Q: The target is a TNT domain-containing protein from Paraburkholderia.

Target sequence: MAESTTLEPGTLIDRFGNPTGTYTAPAGAPFNTRGLPTGAYDTPYNAYQVASPVTVQQSYVMPWFGSTTGIQFQLPQSVNSLLEQGVLAPVTLPNPPLK

Starting antibody Fv, numbered sequentially along each chain: VH: QVQLVQSGAEVKKPGASVKVSCKASGYTFTSYDMSWVRQAPGQGLEWMGVIMPEGYTLYAQKLQGRVTMTTDTSTSTAYMELRSLRSDDTAVYYCARVGHFRFDVWGQGTTVTVSS VL: DIQMTQSPSSLSASVGDRVTITCRASEDVYSYFSWYQQKPGKAPKLLIYAASSLQTGVPSRFSGSGSGTDFTLTISSLQPEDFATYYCQQLYKGSTFGQGTKLEIK

A model of the two together, with the target as the first chain:
């Protein structure tokens, strides 16, 4: 069941996919815990730091592709929108999460 | 209140295609996956596949290559298209919202009849 | 695909009886498992999710148990409205429904 939770400033989250989407995970979560098809690994990977408190919908990822225990955070708006508002800031992490 | 309303009954000939719509209301459409399930006359439920809010799909192996699921977020509508229809595709087709570990809301069903 | 096998395929019972329906998965599905009720001409209705959690609005005479590969739906005291077909479902790797169990009035 999805629950509202507030991400506090300093929290790191990341995403495979365009910043027009709303789904993120705790930064560094292994790829196979994200509930994504294998081909999603080749989409753009970006990480973000929470700069202002933001309320998200937290849930366990649906296991459509099997073998998942990951957490997802659904943002109230797209990554792009929250970057523009300064709620999120981009960060550089050394490597994308392992498959 | 949460509601899924499907398009009306269809009669098709073998080899044709059918596209069933499922209009959602009463909830945030992009926060839930949508699944399609069919039921042939007198038979059990058969899972067809799922479409996730960002467009990723997973189809039942039996239907891979013949089914396409899409959404239009501006109208909160999901679509399921089944191609190269055969008589054994005659069934009631349901859309179902995927909540946490469950299909918690179902459409009313769309009867598709495939006959020569 | 993960196969889901329900037992029995059908049964007859009387109002007030206790009924047990089982479902076996061909491989471990953990607790990614649900039970549905369906009456003729109607869409399925969710009863139990996550193997044992009762869906809101479902009477407490319904209960689910099990994990892994063996799951059970129990109706503690049958009511007239419980005569229907019941389906199990795994949601661990894609999804698969059991073949159904038809519960008829005796």
């Amino acid at each position: 069941m999805a629950e509202s939770t507030t991400l506090e400033p300093g929290t790191l989250i990341d995403r495979f996919g365009n910043p027009t989407g709303t789904y993120t995970a705790p930064a560094g979560a292994p790829f196979n815990t994200r509930g994504l098809p294998t081909g999603a690994y080749d989409t753009p990977y970006n990480a973000y730091q929470v700069a202002s408190p933001v309320t998200v919908q937290q849930s366990y990822v649906m296991p459509w592709f099997g073998s998942t225990t990951g957490i997802q955070f659904q943002l109230p708006q797209s990554v792009n929108s929250l970057l523009e508002q300064g709620v999120l800031a981009p960060v550089t992490l050394p490597n994308p999460p392992l498959k | 209140q949460v509601q899924l309303v499907q398009s009306g009954a269809e009669v098709k000939k073998p080899g044709a295609s059918v596209k069933v719509s499922c209009k959602a209301s009463g909830y945030t459409f992009t926060s839930y996956d949508m699944s399609w399930v069919r039921q042939a006359p007198g038979q059990g439920l058969e899972w067809m596949g799922v479409i996730m809010p960002e467009g990723y799909t997973l189809y039942a192996q039996k239907l891979q290559g013949r089914v396409t699921m899409t959404t239009d977020t501006s109208t909160s509508t999901a679509y399921m298209e089944l191609r190269s229809l055969r008589s054994d595709d005659t069934a009631v087709y349901y859309c179902a919202r995927v909540g946490h570990f469950r299909f918690d809301v179902w459409g009313q069903g769309t009867t598709v009849t495939v006959s020569s | 695909d993960i196969q889901m096998t329900q037992s029995p395929s059908s049964l007859s019972a009387s109002v007030g009886d206790r009924v047990t329906i089982t479902c076996r998965a061909s491989e471990d599905v953990y607790s990614y498992f649900s039970w549905y009720q369906q009456k003729p001409g109607k869409a399925p209705k969710l009863l139990i999710y996550a193997a044992s959690s009762l869906q809101t609005g479902v009477p407490s005479r319904f209960s689910g148990s099990g994990s892994g590969t063996d799951f059970t739906l129990t109706i503690s005291s049958l009511q007239p409205e419980d005569f229907a077909t019941y389906y199990c479902q795994q949601l661990y790797k894609g999804s698969t429904f059991g073949q159904g169990t038809k519960l008829e009035i005796k």

A: All structures and binding effects here are computed, not measured.

Q: VH Asp33 hydrogen-bonds to target Trp64, and VH Pro53 rests on target Tyr23. Where does VH Asp33Tyr/Pro53Leu stand against the starting template?

A: Far behind in predicted binding, with no reliable pose. Losing the hydrogen bond or proline's rigidity could be responsible.

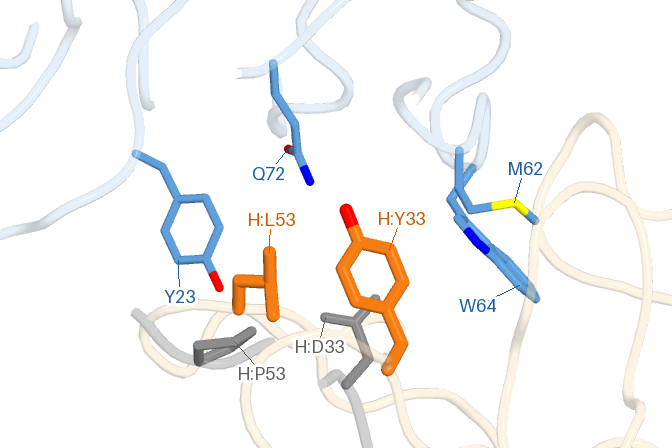
VH Asp33Tyr/Pro53Leu near target Tyr23 and Trp64, with old side chains gray, new ones orange and target residues blue. In every panel, a dashed line is a polar contact in that particular model; only those that persist from model to model count as bonds in the text.

Q: VL Tyr32 packs against target Pro63. Keep or cut VL Tyr32Ser?

A: Indifferent; predicted binding is flat, so the template stays. Serine hardly reaches Pro63, suggesting the ring is dispensable here.

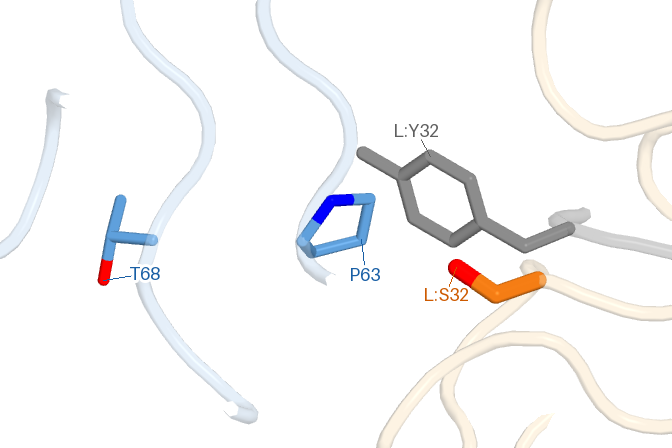
VL Tyr32Ser near target Pro63 and Thr68.

Q: VH Leu58 contacts target Trp64 and Phe65; VL Gly94 bonds to Trp64 backbone to backbone. Does VH Leu58Trp/VL Gly94Asp make a better binder?

A: No, a far worse one, by prediction. No dependable pose emerges; either larger residue might crowd Trp64.

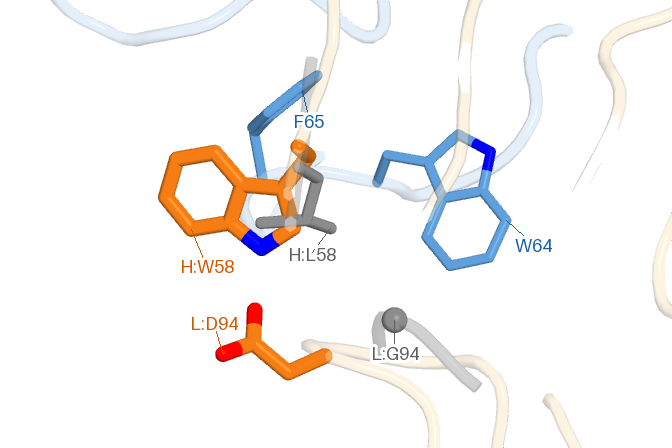
VH Leu58Trp/VL Gly94Asp near target Trp64 and Phe65.

Q: VH His100 touches target Met1 and Tyr60, bonding to Met1's backbone; VH Phe101 grazes target Met62 and Pro63. What would you expect from VH His100Glu/Phe101Ile?

A: Roughly unchanged binding, so neither is adopted. Glutamate keeps those contacts and adds a bond to Tyr60's backbone, while isoleucine grazes Met62. This loop apparently tolerates some variation.

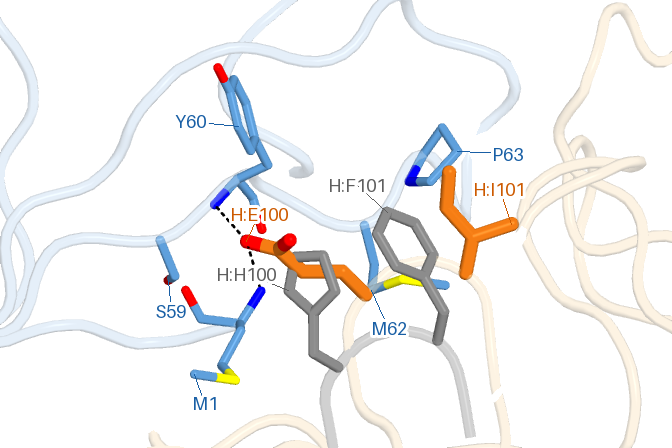
VH His100Glu/Phe101Ile near target Met1, Tyr60, Met62 and Pro63.

Q: VH Gly99, like Phe101, brushes target Met62. Does the binder attach better after VH Gly99Phe/Phe101Trp?

A: No, it is predicted to attach less well. Tryptophan covers target Tyr60, Met62 and Pro63, but Phe99 finds no stable contact, and VH Glu54 loses its bond to target Thr22. The bulk may shift the fit.

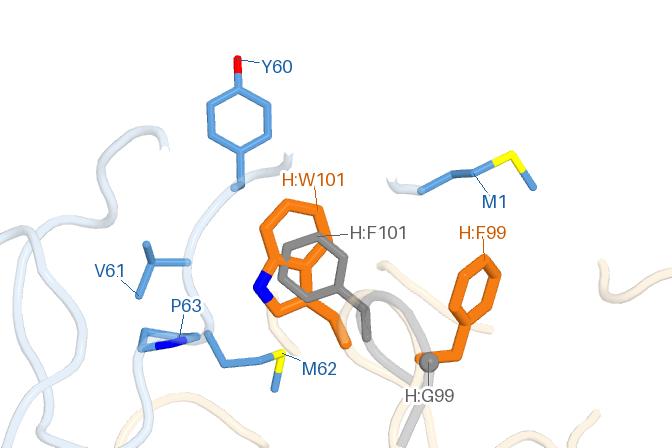
VH Gly99Phe/Phe101Trp near target Tyr60, Met62 and Pro63.

Q: VH Ser31 hydrogen-bonds to target Gln74, and VH Leu58 lies against target Trp64 and Phe65. Where does VH Ser31Arg/Leu58Ile stand?

A: Ahead in predicted binding, and it becomes the template. Arginine packs against target Gln57 instead, isoleucine keeps both aromatic partners, and VL Lys93 gains contact with target Gly66. Arginine's reach or isoleucine's branching may help; neither is isolated.

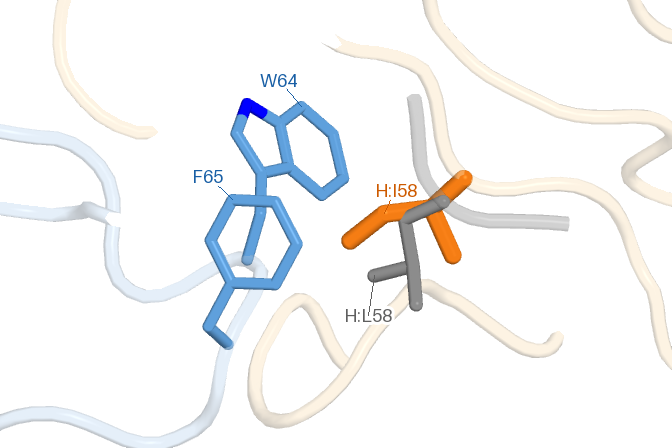
VH Leu58Ile near target Trp64 and Phe65.

Q: In this template, VH Phe101 contacts target Tyr60, Met62 and Pro63. What is your call on VH Phe101Leu?

A: Keep; predicted binding improves, making this the template. Leucine retains only Met62 and Pro63, so a smaller hydrophobic group probably fits this surface more comfortably.

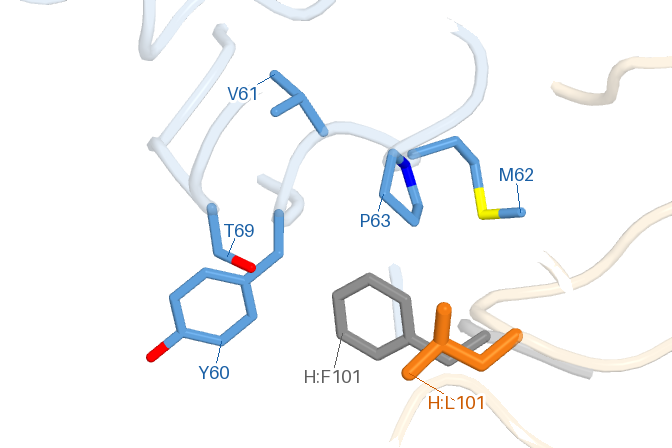
VH Phe101Leu near target Tyr60, Met62 and Pro63.

Q: VH Thr30's backbone bonds to target Tyr23 and Gln74, and VH Leu101 covers target Met62 and Pro63. Does VH Thr30Gln/Leu101Lys improve the binder?

A: No, it is predicted to be much worse, without a trustworthy pose. A charge against that nonpolar patch may be costly, though Gln30 could also contribute.

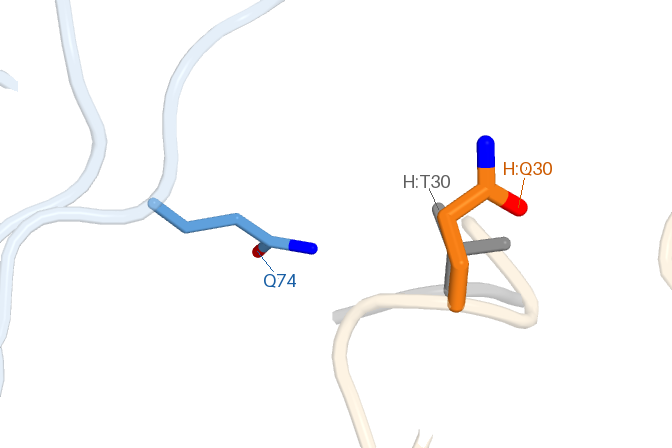
VH Thr30Gln near target Gln74.

Q: VL Leu91 skims target Met62, Pro63 and Trp64. What would you expect from changing it along with that threonine, in VH Thr30Leu/VL Leu91Phe?

A: Much weaker binding, likely. Leu30 keeps the backbone bonds and Phe91 presses on all three residues, but VH Leu101 loses Met62 and Pro63. The ring may displace it.

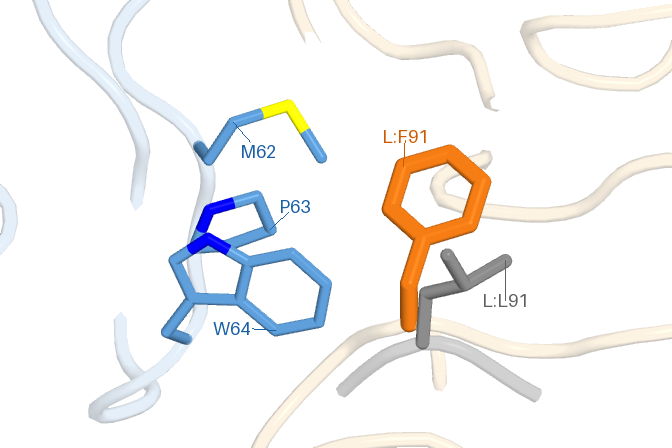
VL Leu91Phe near target Met62, Pro63 and Trp64.

Q: VH Met52 contacts target Trp64 and Phe65; VL Tyr32 touches target Pro63 and now hydrogen-bonds to target Thr69. Does VH Met52Gln/VL Tyr32Phe attach better?

A: No, far less well in the prediction, and its placement is uncertain. Since serine was tolerated at VL 32 earlier, polar glutamine against two aromatic rings is the likelier cause.

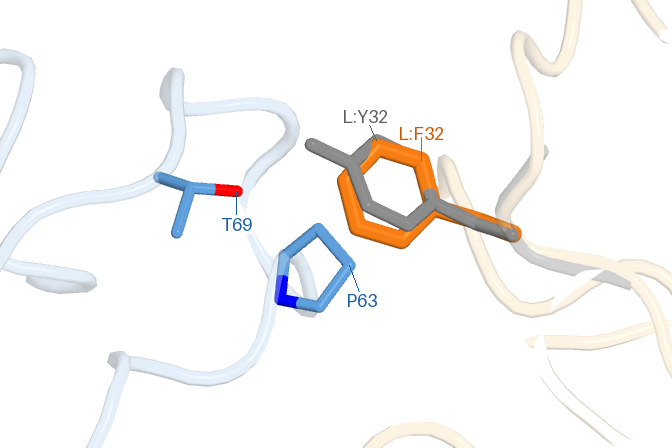
VL Tyr32Phe, overlaid on the template's pose, near target Pro63 and Thr69.

Q: VH His100 rests on target Tyr60; VL Lys93 touches target Gly66 and shares a backbone bond with target Pro63. Where does VH His100Val/VL Lys93Tyr stand?

A: Far behind, as modelled, with no convincing pose. Either branched valine or bulky tyrosine might distort its loop.

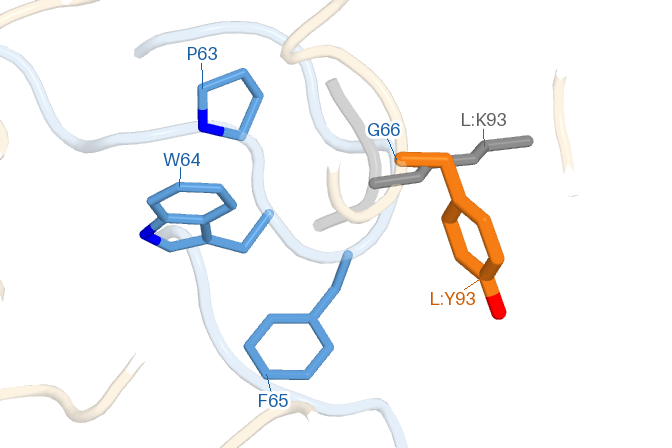
VL Lys93Tyr near target Pro63, Trp64, Phe65 and Gly66.

Q: VH Phe103 contacts target Trp64; VL Tyr92 touches target Gly66 and bonds to its backbone. Keep or cut VH Phe103Gly/VL Tyr92Ile?

A: Cut; predicted binding worsens. Isoleucine still holds Gly66, bonding through its backbone, but glycine makes no lasting contact, and VH His100 loses target Tyr60. Removing a whole side chain may loosen CDR-H3.

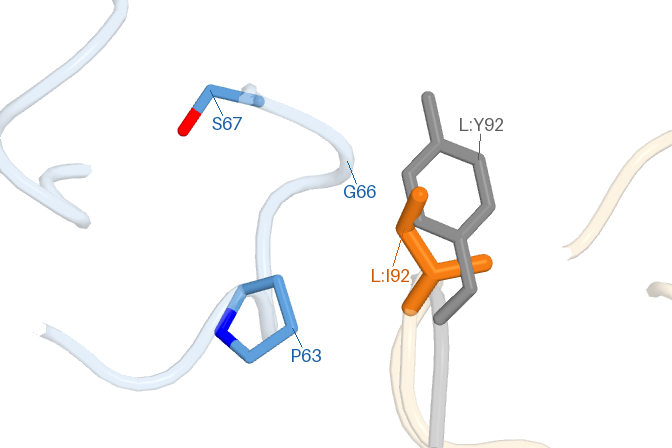
VL Tyr92Ile near target Pro63, Gly66 and Ser67.

Q: VH Ile58 meets target Trp64 and Phe65, and VH Leu101 meets target Met62 and Pro63. Does VH Ile58Met/Leu101Ala make a better binder?

A: No, a much worse one, by prediction. Methionine keeps both partners, while alanine only brushes Met62, and VL Lys93's bond to Pro63 disappears. Alanine is probably too short, though methionine may share the blame.

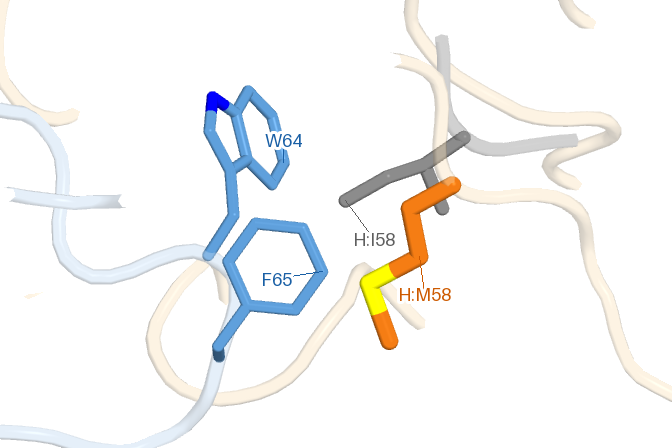
VH Ile58Met near target Trp64 and Phe65.

Q: VH Val50 and Phe103 both pack against target Trp64. What would you expect from VH Val50Ser/Phe103Met?

A: Stronger binding, probably, and this becomes the template. Serine still contacts Trp64, methionine only lightly. VH framework residue Trp47 now reaches it, and VL Tyr32 gains packing and a hydrogen bond with target Thr68. Together, the smaller residues may let Trp64 settle better.

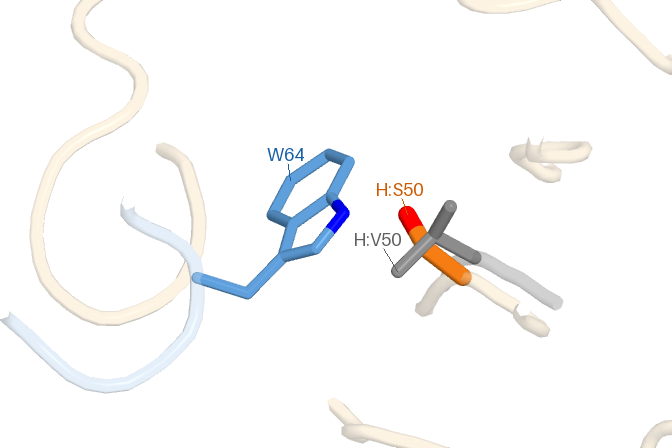
VH Val50Ser near target Trp64.

Q: VH Met52 lies against target Trp64 and Phe65; VL Tyr92 bonds to target Gly66 and touches it and Thr68. Does VH Met52Phe/VL Tyr92Ser attach better?

A: No, it is predicted to attach far less well. Phenylalanine keeps both partners, but serine retains only a backbone bond to Gly66, and VL Tyr32 also loses Thr68. Lost packing or a rigid ring at 52 could explain it.

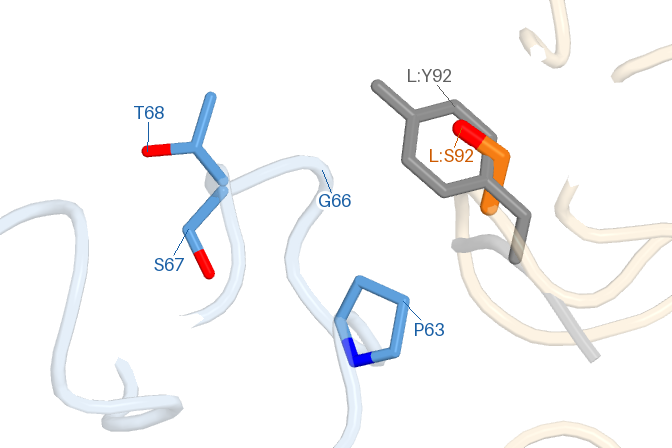
VL Tyr92Ser near target Gly66, Ser67 and Thr68.

Q: VH Leu101 touches target Pro63, and VL Gly94 bonds to target Trp64's backbone. Where does VH Leu101Gln/VL Gly94Pro stand?

A: Far behind in predicted binding, with no reliable pose. Proline lacks a backbone NH and restricts the loop, while glutamine may suit the nonpolar patch poorly.

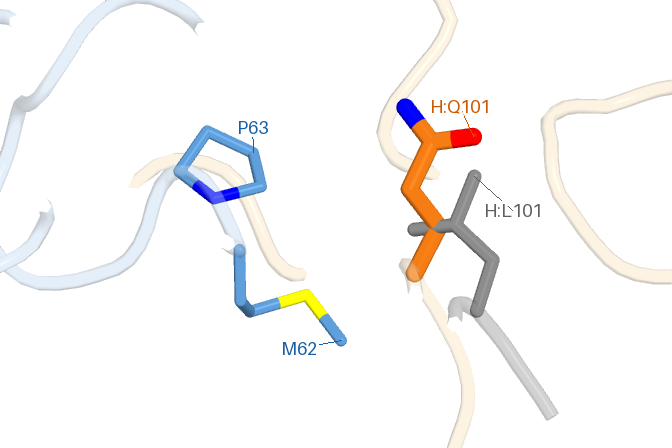
VH Leu101Gln near target Met62 and Pro63.

Q: VH Asp33 hydrogen-bonds to target Trp64, and VL Tyr30 rests on target Thr68. What is your call on VH Asp33Pro/VL Tyr30Arg?

A: Cut; predicted binding worsens sharply, and the pose is unresolved. Both Asp33 replacements fare badly, suggesting its bond matters, though neither comes alone.

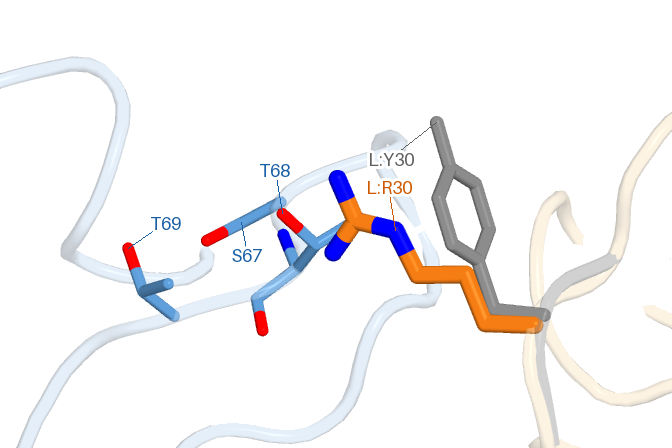
VL Tyr30Arg, overlaid on the template's pose, near target Ser67, Thr68 and Thr69.

Q: VL Ser31 has no consistent target contact. Does VL Ser31Asn make a better binder?

A: No, it is predicted to be about the same, so the template stays. Asparagine likewise makes no lasting contact, which probably explains the indifference, although VL Tyr32 loses its bond to target Thr68.

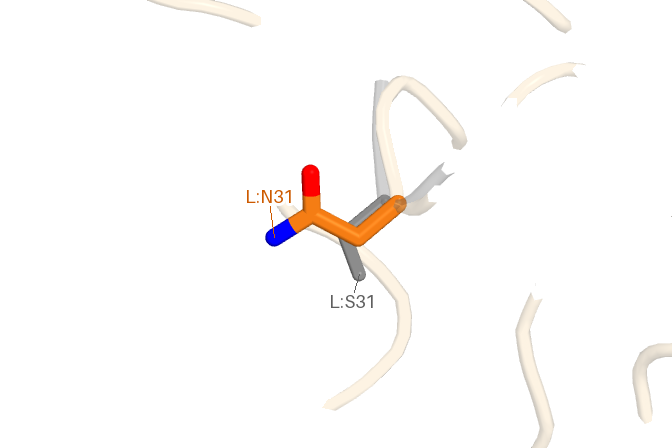
VL Ser31Asn, with no target residue close enough to draw.

Q: Which design is best overall?

A: The one carrying VH Ser31Arg/Val50Ser/Leu58Ile/Phe101Leu/Phe103Met. It has a confidently modelled interface and far better predicted binding than the start.

Its sequence: VH: QVQLVQSGAEVKKPGASVKVSCKASGYTFTRYDMSWVRQAPGQGLEWMGSIMPEGYTIYAQKLQGRVTMTTDTSTSTAYMELRSLRSDDTAVYYCARVGHLRMDVWGQGTTVTVSS VL: DIQMTQSPSSLSASVGDRVTITCRASEDVYSYFSWYQQKPGKAPKLLIYAASSLQTGVPSRFSGSGSGTDFTLTISSLQPEDFATYYCQQLYKGSTFGQGTKLEIK

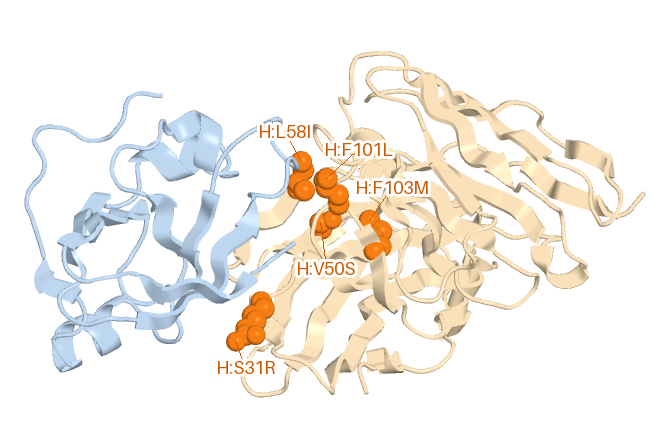
The final complex, with the target pale blue, the binder pale orange and changed side chains as orange spheres.

Q: What does this target want from a binder?

A: The predictions favor a snug pocket for target Trp64 and neighboring Phe65: VH Trp47, Met52, Ile58 and Val98 supply nonpolar packing, with small Ser50 and flexible Met103 alongside. VH Asp33 and the VL Gly94 backbone provide hydrogen bonds to Trp64. Beside target Pro63, they favor a medium hydrophobic side chain, leucine, at VH 101.

On one flank, VL Tyr92 and Lys93 hold target Gly66, and VL tyrosines cover Thr68. On the other, VH Thr30 and Pro53 meet target Tyr23, and VH Arg31 reaches target Gln57. VH Glu54's salt bridge to target Arg15 and VH Tyr56's packing on target Leu36, Pro37 and Ala40 are retained, but never varied.

The predictions argue against extra bulk around Trp64, polar or tiny residues at VH 101, and replacing VH Asp33, VH Met52 or VL Gly94. These warnings come from paired mutations, so individual blame remains uncertain.